Student: The target is superoxide dismutase: MTHQLPVLPYAYNALEPYIDAKTMEVHHSKHHQAYVDNLNKALAGTAFENTPLKEVLSSISTQHLAVRNNGGGHYNHSFFWNLLQPGGAKEPGAALAKAIDDSFGSLETFKKQFADAATGRFGSGWAWLVLTDNKKLEITSTANQDNPLMDIAALKGTPILALDVWEHAYYLHYQNRRADYITAFWNVVNWDVADKNFQQKGF

The starting minibinder is: MKKEDRKRLDKFLNKANKLDDFNHHDEFAEEIERTAKELEEIAEGFSPKIRGYMLAMAEAFRKGDLLKLLAEQSKLEEYAKTL

In silico complex, binder last:
């Protein structure tokens, strides 16, 4: 199986003014394409060449660094693009909203804690909302292109939300102002997708 | 490996990790070249075999070759475990 760059389900300018079109074009057509190409090269001729991506990630502890970085990069960005669909629901649906209230007290408190995790990720990485195997929502962050599907993850589970905090995700528009990018994120989250992820019917 | 050498190696690896922030952006061409030179400078303080891997990483960094960078990093880290 050859991994492929997913088609973006909206135009590169669809997330303006929150995520600029130039960032979207470079991030998708160059960064993500490179992860796909490198992943295919790293898996070619190995026992994992035809292994589904999630299965590769769940056994990432047995893989070379090139598979970890590029496989994680491919998954993380594929997840992220689907989550950022314009024109989606602006608030979580009833089930996800209740789970957020139960775990964090309120949507407002959740957003503050999520932003703290995203701001506090030293270096490059991702912030996540995760549904754990115990059916509890938890916030975590991961370094580089690691993610909660990996067997090496400190917190494992089903991703519900993700925010890319690598500088390539925001620097052209926001420079060193990561906090403004994080605030902008809430304007482009498609909560219908987050609801599907929570129901384990998503990506 | 000595603690001071490990600290310098970690600094090298953290700097090398910036490739994917700078790559694919014309705006960062100077950052790429400056960082590659810093990687080479750090590498000079190491034994020939470790330095060889580090210089290969610096060259990959300069060329924007993430796959080569990671391949050389894997070799470097595997060798470092034997020390």

Every structure and binding outcome here comes from prediction, not measurement.

What does isoleucine in place of the binder's His25 do?

Tutor: It is predicted to strengthen binding, and this mutant becomes the working design. The loop histidine touches target Val26 and Leu172 and hydrogen-bonds to His31. Isoleucine gives up that bond and rests against His31, His168 and Leu172, suggesting that a nonpolar fit matters more here.

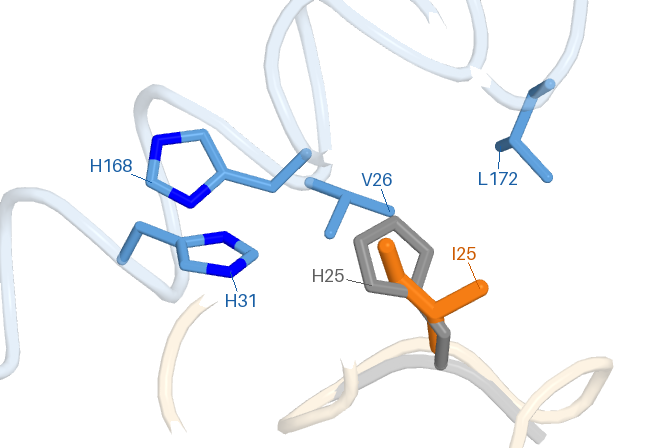
Isoleucine (orange) in place of His25 (gray), with target Val26, His31, His168 and Leu172 in blue. These views use one predicted model apiece and draw its polar contacts as dashes; a bond that most other predictions lack is treated as absent in the text.

Student: And aspartate in place of Ser74, in the fourth helix?

Tutor: The modelled interaction gets stronger, so the change stays. Serine only grazes target Leu65, whereas aspartate lies against it and hydrogen-bonds to its backbone. A carboxylate is a good acceptor for a backbone NH, which may explain the gain.

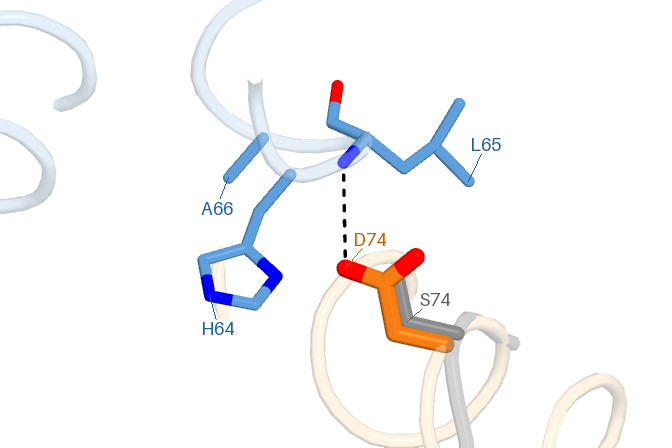
Aspartate in place of Ser74, with target His64, Leu65 and Ala66.

Student: What about threonine in place of Ile25 together with isoleucine in place of Leu70?

Tutor: The pair is computed to be strongly unfavorable, and no reliable pose emerges. In the working design, Ile25 meets target Val26, His31 and Leu172, while Leu70, in the fourth helix, meets target Leu65, Ala66 and Asn69. Added polarity or altered branching could spoil these fits, but the effects cannot be separated.

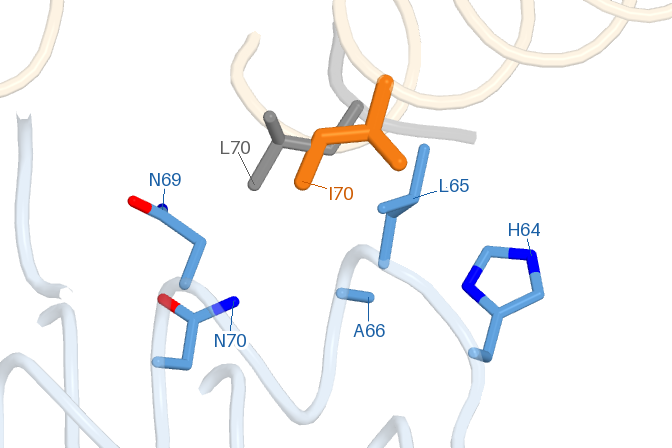
Isoleucine in place of Leu70, with target Leu65, Ala66 and Asn69.

Student: How does tyrosine in place of Asp20 fare?

Tutor: It is predicted to weaken binding greatly. In the first helix, Asp20 nestles against target Tyr35 and Trp166 and hydrogen-bonds to Tyr35, while its backbone bonds to His31 and His168. The mutant cannot be placed with confidence, perhaps because the ring is too bulky.

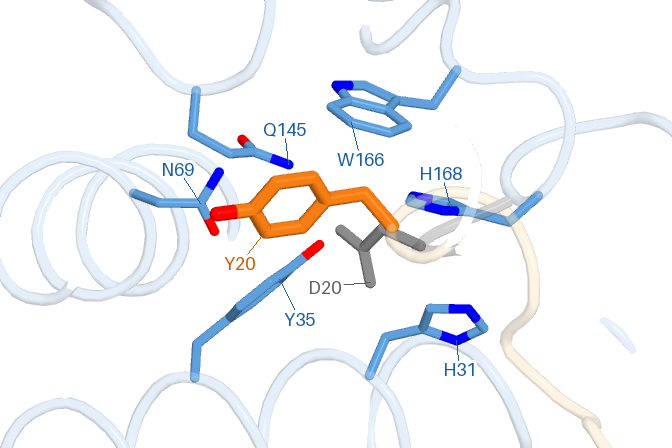
Tyrosine in place of Asp20, overlaid on the earlier pose, with target His31, Tyr35, Trp166 and His168.

Student: And proline in place of Asn23, in the loop?

Tutor: That is predicted to destabilize the complex severely, leaving no dependable pose. Asn23 hydrogen-bonds to target His31 through its backbone. Proline lacks an amide hydrogen and restricts the backbone, so it may disrupt that bond or the loop's shape.

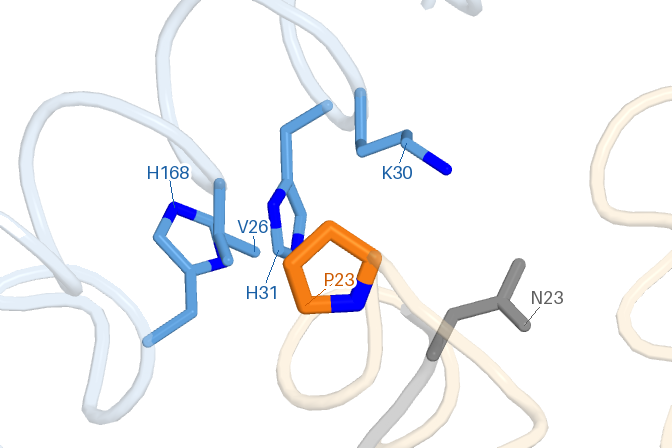
Proline in place of Asn23, overlaid on the earlier pose, with target Lys30 and His31.

Student: What about leucine in place of Asn23?

Tutor: Predicted binding is about the same, so the working design keeps asparagine. The backbone bond to target His31 survives, though some contacts shift elsewhere. This position seems to work mainly through its backbone.

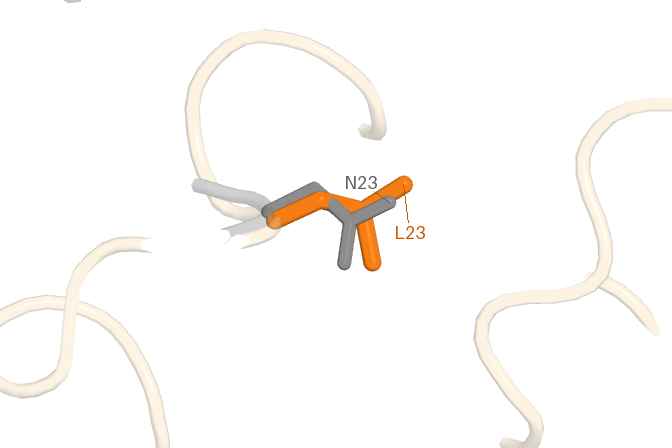
Leucine in place of Asn23, with no target residue near enough to draw.

Student: What happens with asparagine in place of Leu66?

Tutor: The change is computed to be favorable and is carried forward. Leucine, in the fourth helix, leans on target Tyr35; asparagine instead hydrogen-bonds to target Asn38, Asn69 and Asn70. An amide can both donate and accept hydrogen bonds, which probably suits this polar patch.

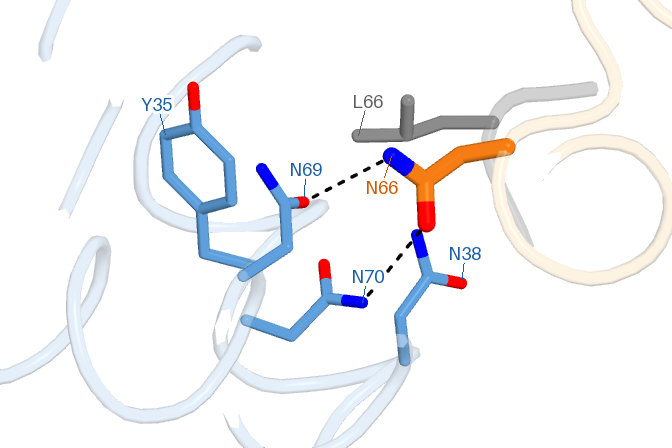
Asparagine in place of Leu66, with target Tyr35, Asn38, Asn69 and Asn70.

Student: And arginine in place of Glu27, in the second helix?

Tutor: The modelled interaction gets much weaker. Glutamate forms a salt bridge with target Lys22 and touches Leu172. Arginine pairs with target Glu167 instead, and the binder's Lys18 loses its own bridge to that residue. The new pairing apparently displaces more useful ones.

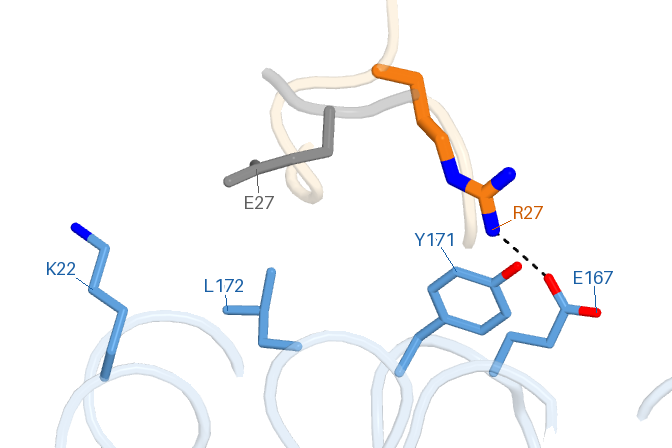
Arginine in place of Glu27, with target Lys22, Glu167 and Leu172.

Student: What does threonine in place of Asp74 do?

Tutor: It is predicted to weaken binding sharply. Threonine makes only glancing contact with target Leu65 and loses the bond to its backbone. Like serine, it offers a short hydroxyl side chain that seems a poor substitute for the carboxylate.

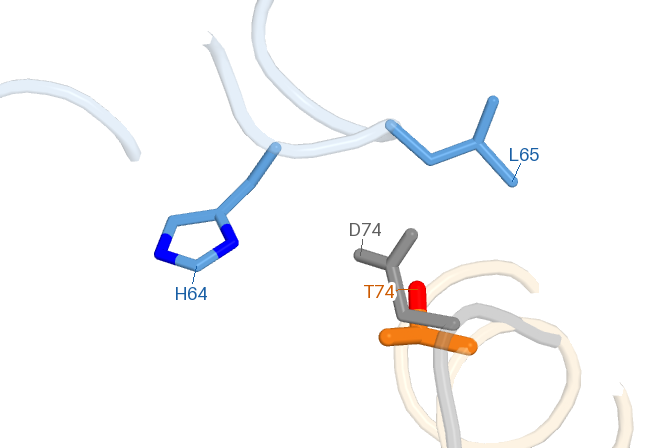
Threonine in place of Asp74, with target His64 and Leu65.

Student: How about leucine in place of Asp21, in the first helix?

Tutor: This is computed to be highly unfavorable. Asp21 sits against target Trp166 and Glu167, hydrogen-bonding to Ser124 and the backbone of Glu167 and His168. Leucine touches Glu167 and His168 but cannot make those bonds, which seem to outweigh any repulsion between aspartate and Glu167.

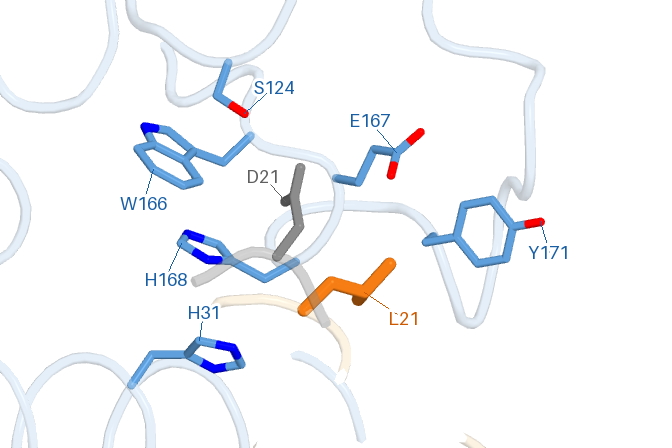
Leucine in place of Asp21, with target Ser124, Glu167 and His168.

Student: And proline in place of Asp21?

Tutor: Proline is predicted to destabilize the complex greatly. The binder shifts, leaving this residue far from aspartate's partners and just brushing target Ala34 and Asn38. The binder's Lys18 also loses its salt bridge. Backbone strain may compound the missing hydrogen bonds.

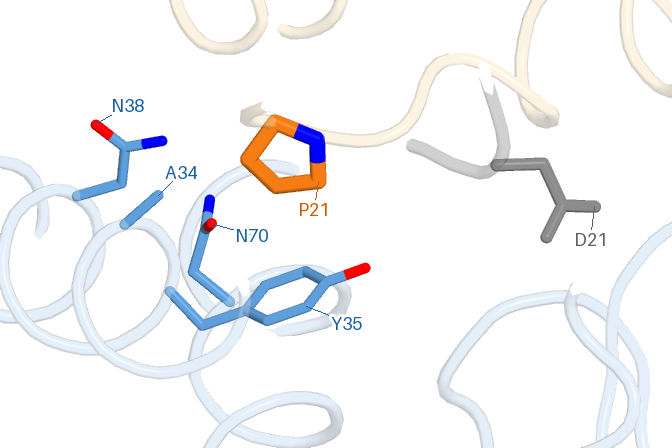
Proline in place of Asp21, with the old binder overlaid on the new pose near target Ala34 and Asn38.

Student: What about phenylalanine in place of Asp21?

Tutor: The modelled interaction becomes far weaker. The ring reaches target Glu167, His168 and Tyr171, but aspartate's hydrogen bonds are gone. Nonpolar contact does not appear to compensate.

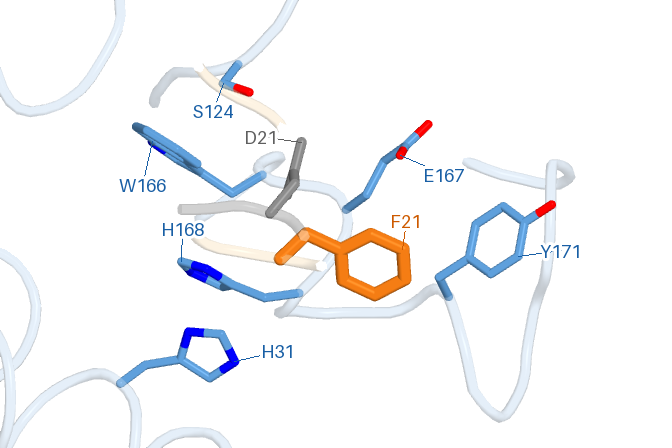
Phenylalanine in place of Asp21, with target Ser124, Glu167, His168 and Tyr171.

Student: How does tyrosine in place of His24 fare alongside proline in place of Asp74?

Tutor: Together they are computed to be very unfavorable. The loop's His24 rests on target Lys30 and His31, while tyrosine finds no lasting contact. Proline still touches target Leu65 but loses the backbone bond, and the binder's Asp21 lets go of target Ser124. Either change, or both, could be responsible.

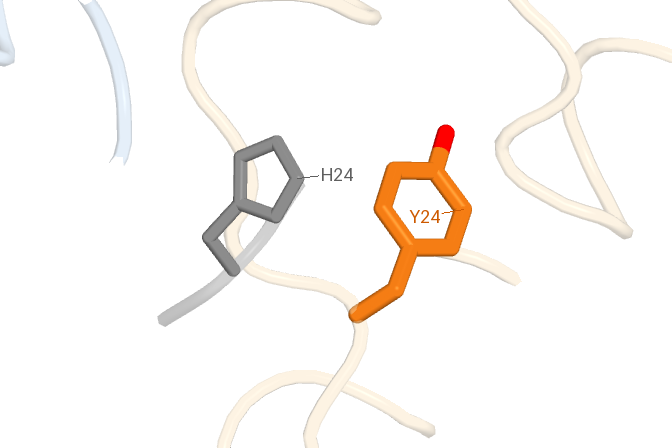
Tyrosine in place of His24, with the old binder overlaid on the new pose and no target residue near enough to draw.

Student: And leucine in place of Asn23 with phenylalanine in place of His24?

Tutor: This mutant is predicted to strengthen binding, and both changes enter the working design. Leu23 keeps the backbone bond to target His31. Phe24 retains histidine's contacts with target Lys30 and His31 and adds Ala34. Leucine alone made little difference earlier, so the larger, nonpolar ring is the likelier contributor, though it is not tested alone.

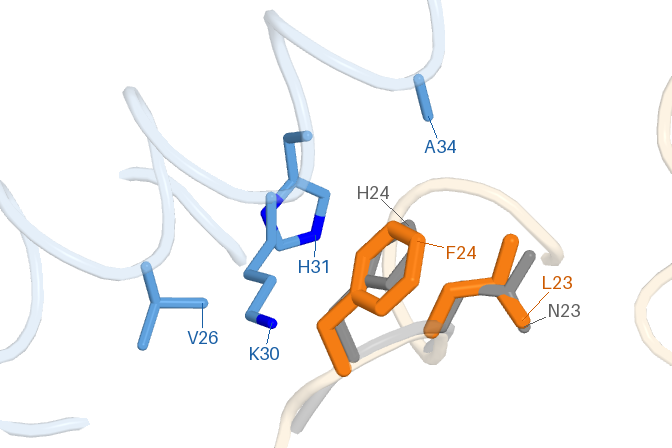
Leucine in place of Asn23 and phenylalanine in place of His24, with target Lys30, His31 and Ala34.

Student: What does asparagine in place of Phe24 do?

Tutor: It is predicted to weaken binding severely, with no trustworthy pose. A small polar amide probably cannot cover target Lys30, His31 and Ala34 as the ring does.

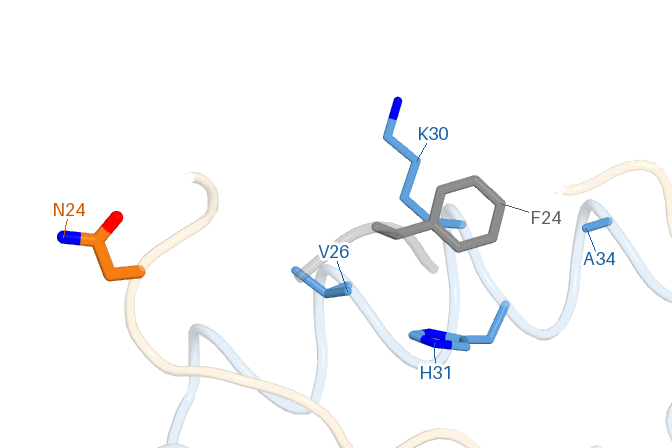
Asparagine in place of Phe24, overlaid on the earlier pose, with target Lys30, His31 and Ala34.

Student: And glycine in place of Phe24?

Tutor: The modelled interaction gets much weaker. Of the ring's contacts, only a faint touch on target Lys30 remains. The binder's Lys18, Asp20 and Asp21 also lose polar contacts, suggesting that the ring helps seat the neighboring helix.

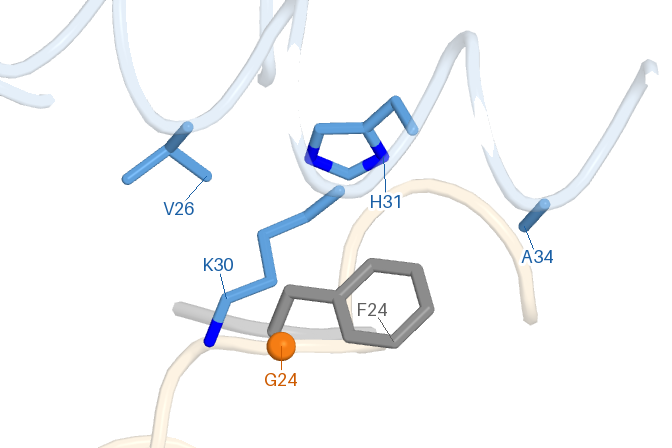
Glycine in place of Phe24, with target Lys30, His31 and Ala34.

Student: What about glycine in place of Glu30?

Tutor: The change is computed to be roughly neutral and is not kept. Neither residue at this second-helix position contacts the target consistently.

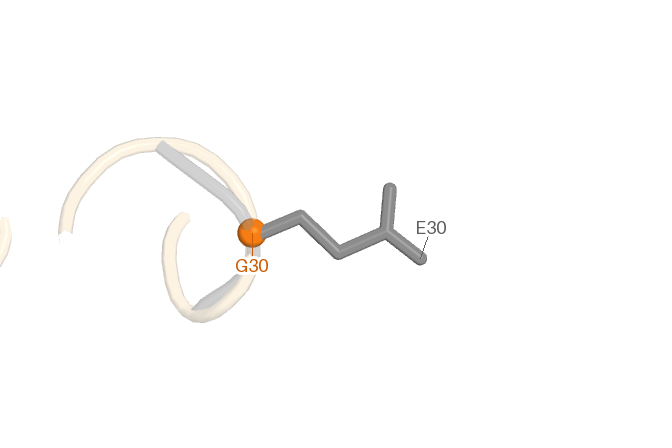
Glycine in place of Glu30, with no target residue near enough to draw.

Student: And valine in place of Asp20 with leucine in place of Asp21?

Tutor: The pair is predicted to destabilize the complex greatly, and the pose becomes uncertain. Neither side chain can reproduce the aspartates' hydrogen bonds to target Tyr35, Ser124 and the backbone of Glu167 and His168. Leucine alone is already very unfavorable, so valine's share is unclear.

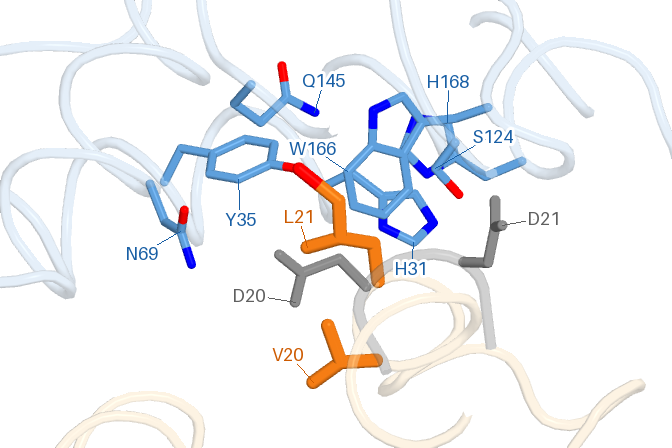
Valine in place of Asp20 and leucine in place of Asp21, with target Tyr35, Ser124, Trp166 and His168.

Student: Which design comes out best overall?

Tutor: The one carrying Leu23, Phe24, Ile25, Asn66 and Asp74. Its modelled interface is confident, and its predicted binding is far stronger than the starting design's.

Its sequence is: MKKEDRKRLDKFLNKANKLDDFLFIDEFAEEIERTAKELEEIAEGFSPKIRGYMLAMAEAFRKGDNLKLLAEQDKLEEYAKTL

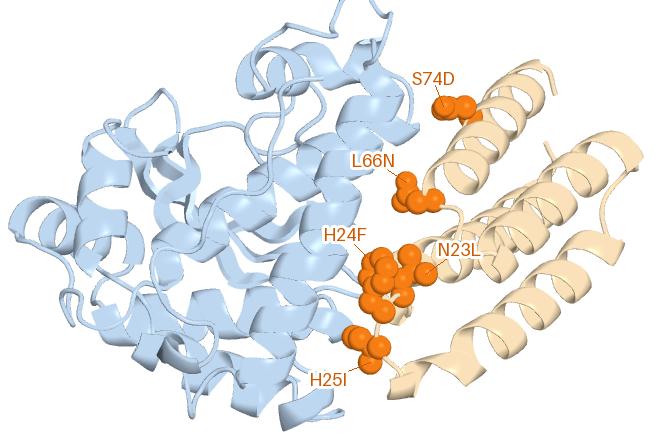
The final complex, with the target pale blue, the binder pale orange and the changed side chains as orange spheres.

Student: So what does this target want from a binder?

Tutor: The predictions favor aspartates at binder positions 20 and 21, hydrogen-bonding around target Tyr35, Ser124, Glu167 and His168. In the loop, they favor a backbone at 23 that can bond to target His31, phenylalanine at 24 and nonpolar isoleucine at 25. In the fourth helix, they favor an amide at 66 facing the target's asparagines and a carboxylate at 74 for the backbone of target Leu65, with the binder's Leu70 resting nearby.

They disfavor a bulky ring at 20, nonpolar residues at 21, proline at 21 or 23, small residues at 24, threonine at 74, and arginine at 27, which seems to compete with the binder's Lys18 for target Glu167.